Interviewer: The target is the Tol-pal system protein YbgF from Mesorhizobium, possibly one domain of it: MVAALPATDDPEELYRNSYQFILSGDYGTAEQGFRDHIARFPKDAKTADAHYWLGESLLGQQKYRDAAETFLAASKDYPKAKKAPDMLLKLGVSLVGLNQRDVACATFGEIGKRYPNVSGTLKERVKQERALAAC

The starting minibinder is: NELLERVERELERLIRRALRLIKRRKRRLRRRGGRGDREEIERLNRKQDAVIAAKVAAVAIKNYIFDDPSERFRKKLKDYAKLWRFVEEIIREL

In silico complex, binder last:
């Protein structure tokens, strides 16, 4: 099976193909695809989500500096996106990876303040990550 | 609030400067062939990580939500000043 991203000019197809590499754990290929989506289709309806999956791709590769920068920028640029609370959660996880516990804990706390209506599932994830970081 | 906006902009500039200086120094060390430089690169990595955390903190301060505007103003100024001193010290140590 070919593991490379097929060439396409369709932002939806590029997004879907890149996301398949997230599912398979090929974070390097996923990173490449989401960077391409962001660069070529900055006004696409899925671009906020593409920034999120770029961050996830970097986090899966343990590239914590790049992940933190990606999630921070995404949370600033797309504060009303559906994944905005998830961007903050993953920013906090990235900061734990950078050994920046105090700021990670503060970041986790920001989620409830900025997004008080997040799902119970996300609330539990935040609680779990705070416990793991010893907040 | 013109004071707060100016402080925000200048702190963002200071943070960007710190990151550029750290990245440039790491690049120079890697070009030199890097034998005794591993410890210095790791030291710079730790400084870079701290500046990235400062960048996150600056965004959080900008987005503070307080019902009382005078408390919001005081808290922002206090926390911006702490962050400014922290980043300045990192730059001085480069």
């Amino acid at each position: 099976m070919v593991a490379a991203l097929p060439a396409t000019d369709d932002p939806e197809e590029l997004y879907r193909n890149s996301y398949q590499f997230i599912l398979s754990g090929d974070y390097g290929t996923a990173e490449q695809g989401f960077r391409d989506h962001i660069a070529r289709f900055p006004k696409d309806a899925k671009t906020a989500d593409a920034h999120y999956w770029l961050g996830e791709s970097l986090l899966g590769q343990q590239k914590y500096r790049d992940a933190a920068e990606t999630f921070l920028a995404a949370s600033k640029d797309y504060p009303k996106a559906k994944k905005a609370p998830d961007m903050l959660l993953k920013l906090g996880v990235s900061l734990v990876g950078l050994n920046q516990r105090d700021v990670a804990c503060a970041t986790f706390g920001e989620i409830g303040k900025r997004y008080p209506n997040v799902s119970g599932t996300l609330k539990e994830r935040v609680k779990q990550e705070r416990a793991l970081a010893a907040c | 609030n013109e004071l707060l906006e100016r402080v925000e902009r200048e702190l963002e500039r200071l943070i960007r400067r710190a990151l550029r200086l750290i990245k440039r120094r790491k690049r120079r060390l890697r070009r030199r062939g890097g034998r005794g430089d591993r410890e210095e690169i790791e030291r710079l990595n730790r400084k870079q990580d701290a500046v990235i955390a400062a960048k996150v903190a600056a965004v959080a301060i900008k987005n503070y939500i307080f019902d009382d505007p005078s408390e919001r103003f005081r808290k922002k100024l206090k926390d911006y000043a702490k962050l400014w001193r922290f980043v300045e010290e990192i730059i001085r140590e480069l």

Where do they meet?

Designer: The binder's second helix lies across a mostly helical site. The target offers a hydrophobic patch of Leu72, Leu91, Leu95 and Val103, with charged residues such as Arg65, Glu69 and Lys76 nearby. Every residue we mention numbered 65 or above is the target's; lower numbers are the binder's. All structures and binding effects here are computed predictions, not measurements. Each mutant is compared with the template, the best design so far.

Interviewer: Take Asp49 to Ala, Ala53 to Val and Val56 to Ala. Asp49 forms a salt bridge with Arg65, Ala53 touches Gln100 and Val103, and Val56 sits on the hydrophobic patch. What happens to binding?

Designer: It is predicted to fall sharply, with no reliable pose. Losing both a charge pair and hydrophobic bulk could explain that, though the changes aren't separated.

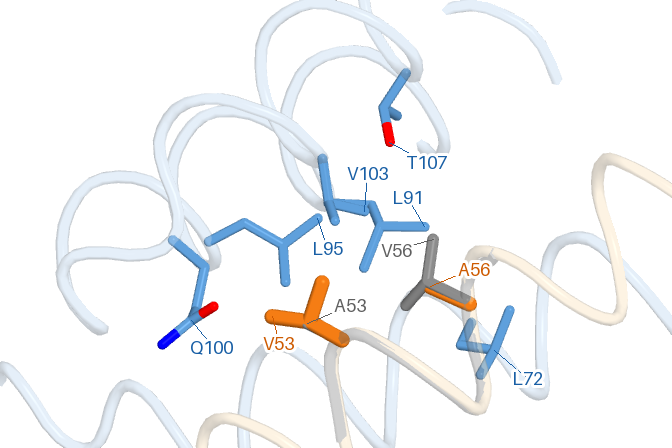
Val56 to Ala and Ala53 to Val, overlaid on the template's pose near Leu72, Leu95 and Val103, with old side chains gray, new ones orange and target residues blue. Dashes in these pictures mark polar contacts in a single prediction; the description keeps to bonds found in a majority of the models.

Interviewer: Ile52 rests against Arg65 and Glu69. Does Ile52 to Val favour binding or disfavour it?

Designer: Disfavours it, in the prediction. Valine keeps only Glu69, and Asn45 also loses Arg65, although Tyr64 gains Glu110. The shorter side chain probably covers Arg65 less well.

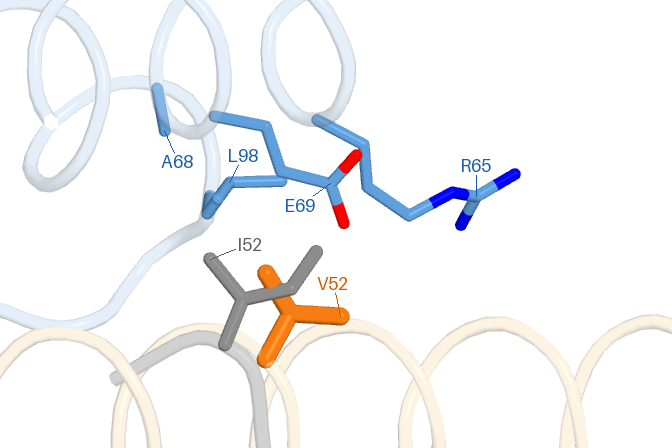
Ile52 to Val, with Arg65 and Glu69.

Interviewer: Leu19, in the first helix, has no steady target contact. Asn45 touches Arg65, while Lys55 pairs with Glu69 and touches Leu72. Can I order Leu19 to Val, Asn45 to Ser and Lys55 to Tyr without losing binding?

Designer: No, predicted binding drops steeply, and no dependable complex emerges. Tyrosine may crowd the interface, but any of the three could be responsible.

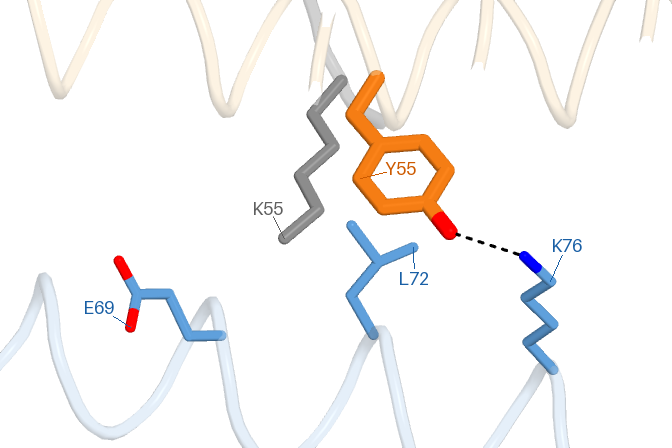
Lys55 to Tyr, with Glu69, Leu72 and Lys76.

Interviewer: What happens to affinity with Arg16 to Glu, Lys55 to Ala and Val59 to Glu? Arg16 has no steady target contact, and Val59 lies against Leu72 and Lys76.

Designer: Predicted affinity rises greatly, and this becomes the template. Glu59 forms a salt bridge with Lys76, Ala55 just grazes Leu72, and Glu16 stays out of contact. Glu69 gains a salt bridge from Lys23 and a hydrogen bond from Gln48, while Ile52 loses Arg65 and Ala53 loses Gln100. Better charge matching is plausible, but the credit is shared.

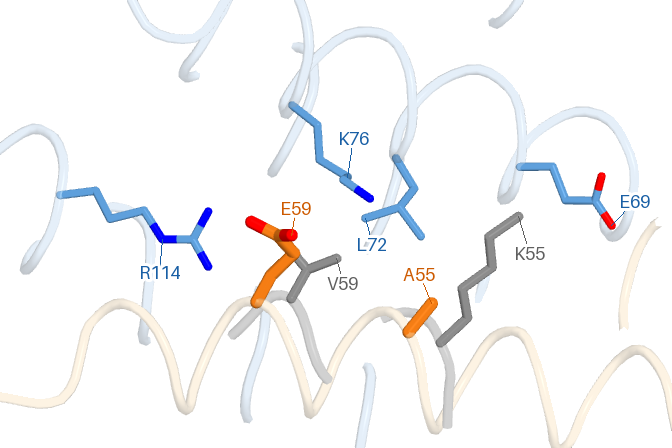
Val59 to Glu and Lys55 to Ala, with Glu69, Leu72 and Lys76.

Interviewer: Asp49 still pairs with Arg65, Val56 meets the patch, and Ala60 touches Glu110. Statement: Asp49 to Asn, Val56 to Ile and Ala60 to Pro would impair recognition. True?

Designer: True, severely so by the prediction, which finds no convincing pose. Asparagine lacks the charge and proline tends to break helices, so isoleucine can't be judged separately.

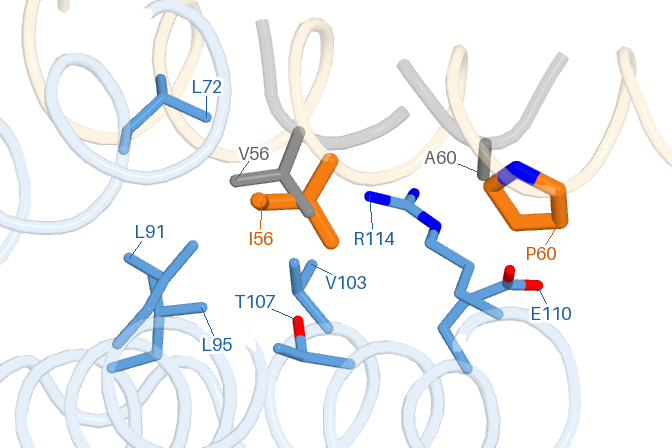
Val56 to Ile and Ala60 to Pro, with Leu72, Val103 and Glu110.

Interviewer: Besides pairing with Arg65, Asp49 touches Leu98. What happens to binding with Asp49 to Phe alone?

Designer: It likely goes far down, and the modelled placement becomes uncertain. An aromatic ring beside Leu98 apparently can't replace an acid facing Arg65.

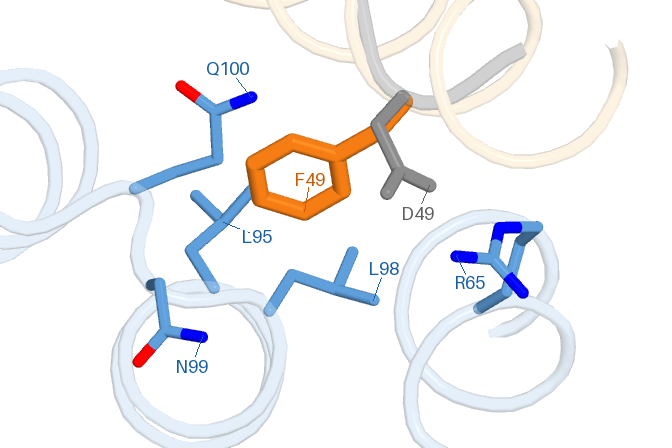
Asp49 to Phe, overlaid on the template's pose beside Arg65 and Leu98.

Interviewer: Asn63 lies against Arg114. Does Asn63 to His favour binding or disfavour it?

Designer: The prediction favours it, so it joins the template. Histidine keeps that contact, and Glu12 in the first helix gains a salt bridge to Lys76. The flat ring may sit better against arginine.

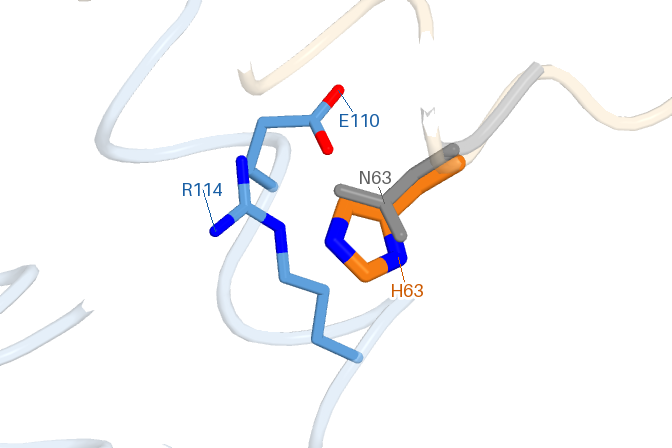
Asn63 to His, with Glu110 and Arg114.

Interviewer: Asp49 now also makes a backbone hydrogen bond with Gln100, and Ala53 touches Val103. Can I safely order Asp49 to Glu with Ala53 to Val?

Designer: Yes, predicted binding holds about steady, and the template stays. Glu49 keeps the Arg65 bridge but not that hydrogen bond, and Val53 reaches both Gln100 and Val103. Elsewhere, gains at Arg65 and Glu69 accompany losses at Leu72 and Glu110. Keeping the negative charge seems to be what counts.

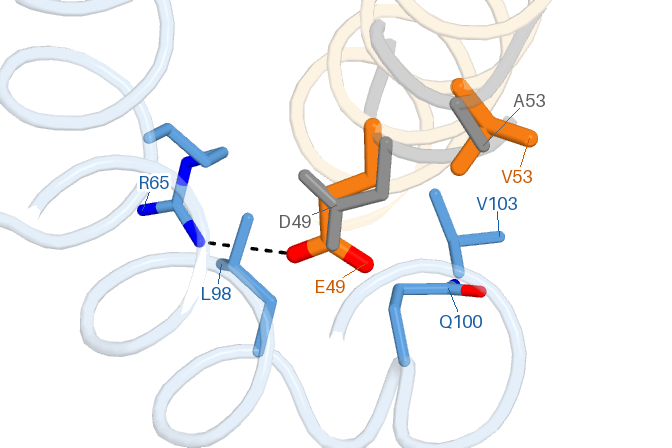
Asp49 to Glu and Ala53 to Val, with Arg65, Gln100 and Val103.

Interviewer: Gln48 hydrogen-bonds to Glu69, Glu59 pairs with Lys76, and His63 meets Arg114. What happens to affinity with Gln48 to Ser, Glu59 to Arg and His63 to Asp?

Designer: Computed affinity falls heavily, without a trustworthy pose. Arginine could repel Lys76, and serine may be too short for Glu69, but neither is isolated.

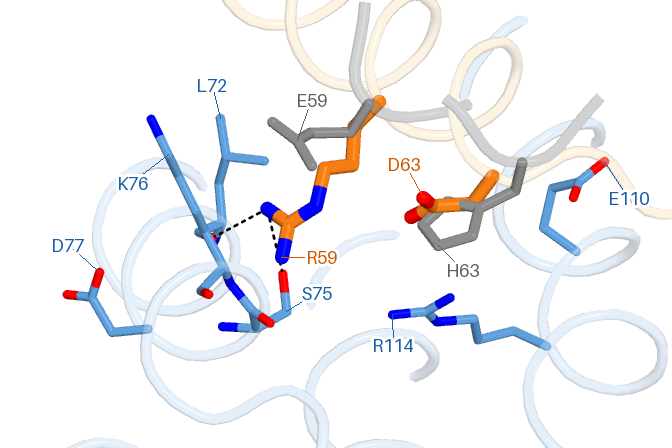
Glu59 to Arg and His63 to Asp, with Lys76 and Arg114.

Interviewer: Val56 contacts all four patch residues. Statement: Val56 to Trp would impair recognition. True?

Designer: True, modelled recognition suffers badly, and the binder finds no definite position. Tryptophan is hydrophobic, but probably too large for this space.

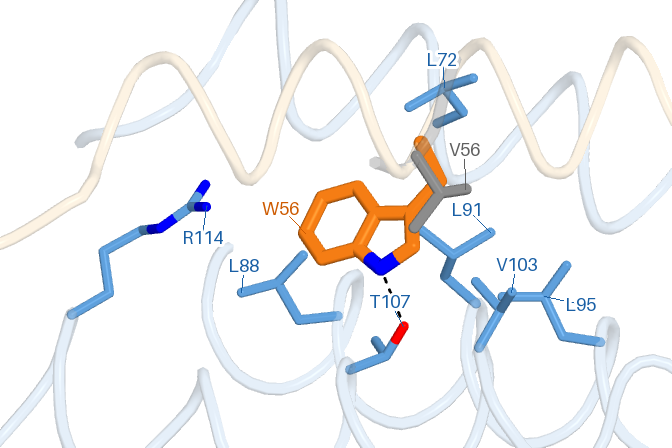
Val56 to Trp, with Leu72, Leu91, Leu95 and Val103.

Interviewer: With Glu12 bridging to Lys76 and Val56 on the patch, what happens to binding with Glu12 to Ala and Val56 to Arg?

Designer: It is expected to plunge, with no credible pose. I suspect the long, charged side chain among leucines, though the lost bridge may contribute.

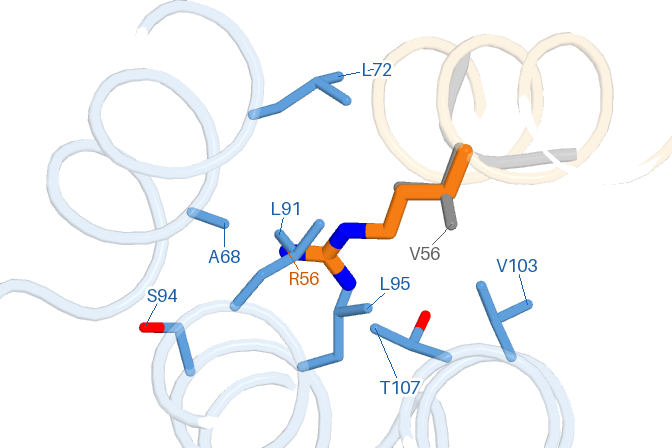
Val56 to Arg, overlaid on the template's pose among Leu72, Leu91, Leu95 and Val103.

Interviewer: Gln48 touches Arg65 as well as bonding to Glu69. Does Gln48 to Asn favour binding or disfavour it?

Designer: Strongly disfavours it, in the model. Asparagine keeps both contacts, yet Val56 loses Leu72 and Leu91, and Glu12 loses Lys76. The shorter reach may shift the binder; the local contacts don't explain so large a drop.

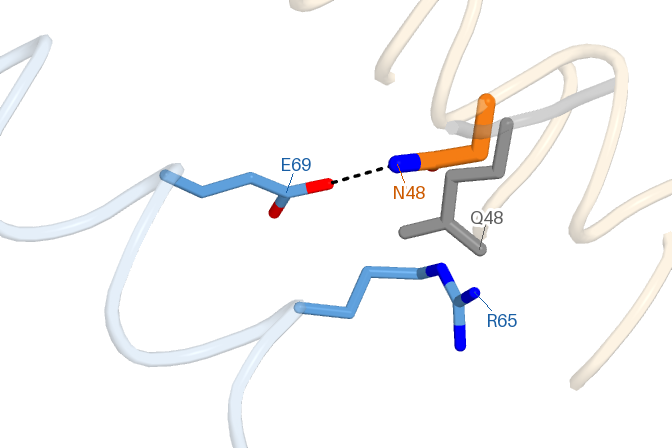
Gln48 to Asn, with Arg65 and Glu69.

Interviewer: Asp49 holds Arg65, Ile52 touches Glu69, and Ala60 touches Glu110. Can I order Asp49 to Leu, Ile52 to Tyr and Ala60 to Phe without worry?

Designer: No, predicted binding is far weaker, and the pose is unresolved. Removing the acid might suffice, so this says little about either ring.

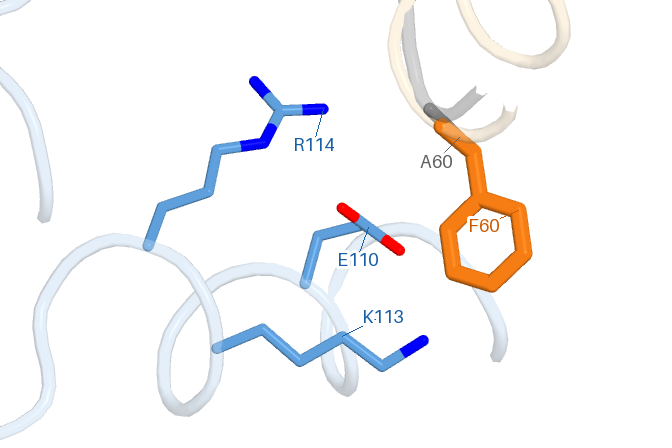
Ala60 to Phe, overlaid on the template's pose near Glu110, Lys113 and Arg114.

Interviewer: What happens to affinity with Glu12 to Asp, Asp49 to Leu and His63 to Trp? Their present partners include Lys76, Arg65 and Arg114, respectively.

Designer: Modelled affinity falls a long way, with no settled pose. That fits the other mutants lacking an acid at 49, although the accompanying changes could also hurt.

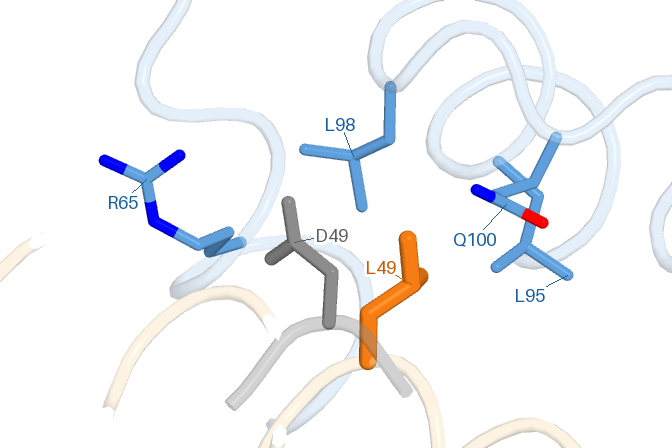
Asp49 to Leu, with Arg65, Leu98 and Gln100.

Interviewer: Ala60 meets Glu110, and His63 meets Arg114. Statement: Ala60 to Gln with His63 to Lys would impair recognition. True?

Designer: Not true; predicted recognition stays about level, so the template stands. Gln60 adds Ala106 and a hydrogen bond to Thr107, and Lys63 still touches Arg114. Ala53 regains Gln100, but Glu12 loses Lys76. Gains and losses may cancel.

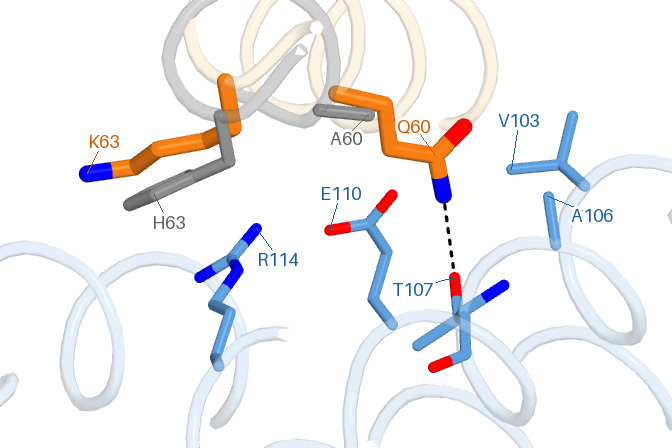
Ala60 to Gln and His63 to Lys, with Ala106, Thr107, Glu110 and Arg114.

Interviewer: Ala57 has no steady target contact, and Ala60 touches only Glu110. What happens to binding with Ala57 to Gln and Ala60 to Ile?

Designer: It likely goes up, making this the template. Gln57 reaches Val103, and Ile60 covers Ala106 and Glu110. Ile52 regains Arg65, and Ala53 regains Gln100. Together, the larger side chains probably fill space the alanines leave empty.

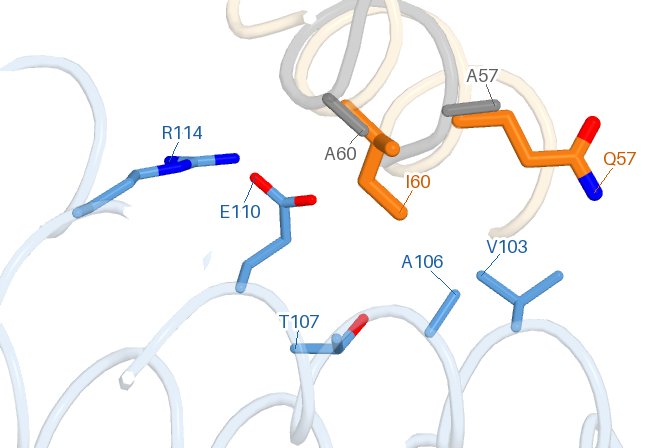
Ala57 to Gln and Ala60 to Ile, with Val103, Ala106 and Glu110.

Interviewer: Which design comes out best overall?

Designer: That one, with a confident modelled interface and predicted binding far better than the start. It carries Glu16, Ala55, Gln57, Glu59, Ile60 and His63: NELLERVERELERLIERALRLIKRRKRRLRRRGGRGDREEIERLNRKQDAVIAAAVQAEIIKHYIFDDPSERFRKKLKDYAKLWRFVEEIIREL

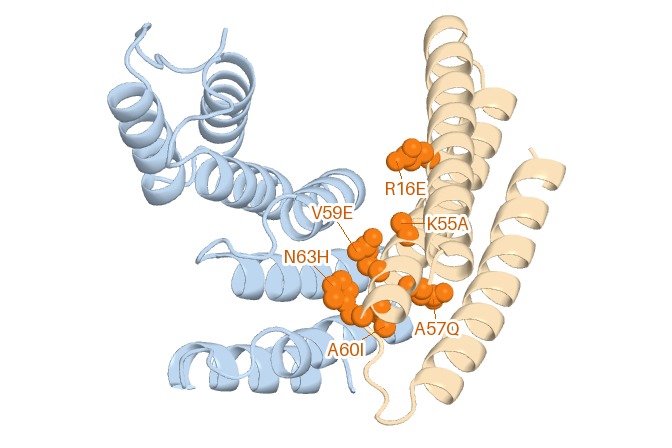
The final complex, with the target pale blue, the binder pale orange and side chains that differ from the start as orange spheres.

Interviewer: What does this target want from a binder?

Designer: The predictions favour a compact hydrophobic residue, valine at 56, on the leucine-rich patch, surrounded by matched charges: an acid at 49 for Arg65, Glu59 for Lys76, and Lys23 for Glu69. They prefer the reach of Gln48 and Ile52, and histidine over asparagine against Arg114. Gln57 and Ile60 help as a pair, extending contact over Val103 and Ala106. Avoid removing the charge at 49, shortening 48 or 52, or putting a large side chain at 56. Proline at 60 and arginine at 59 also look risky, though both appear only alongside other changes.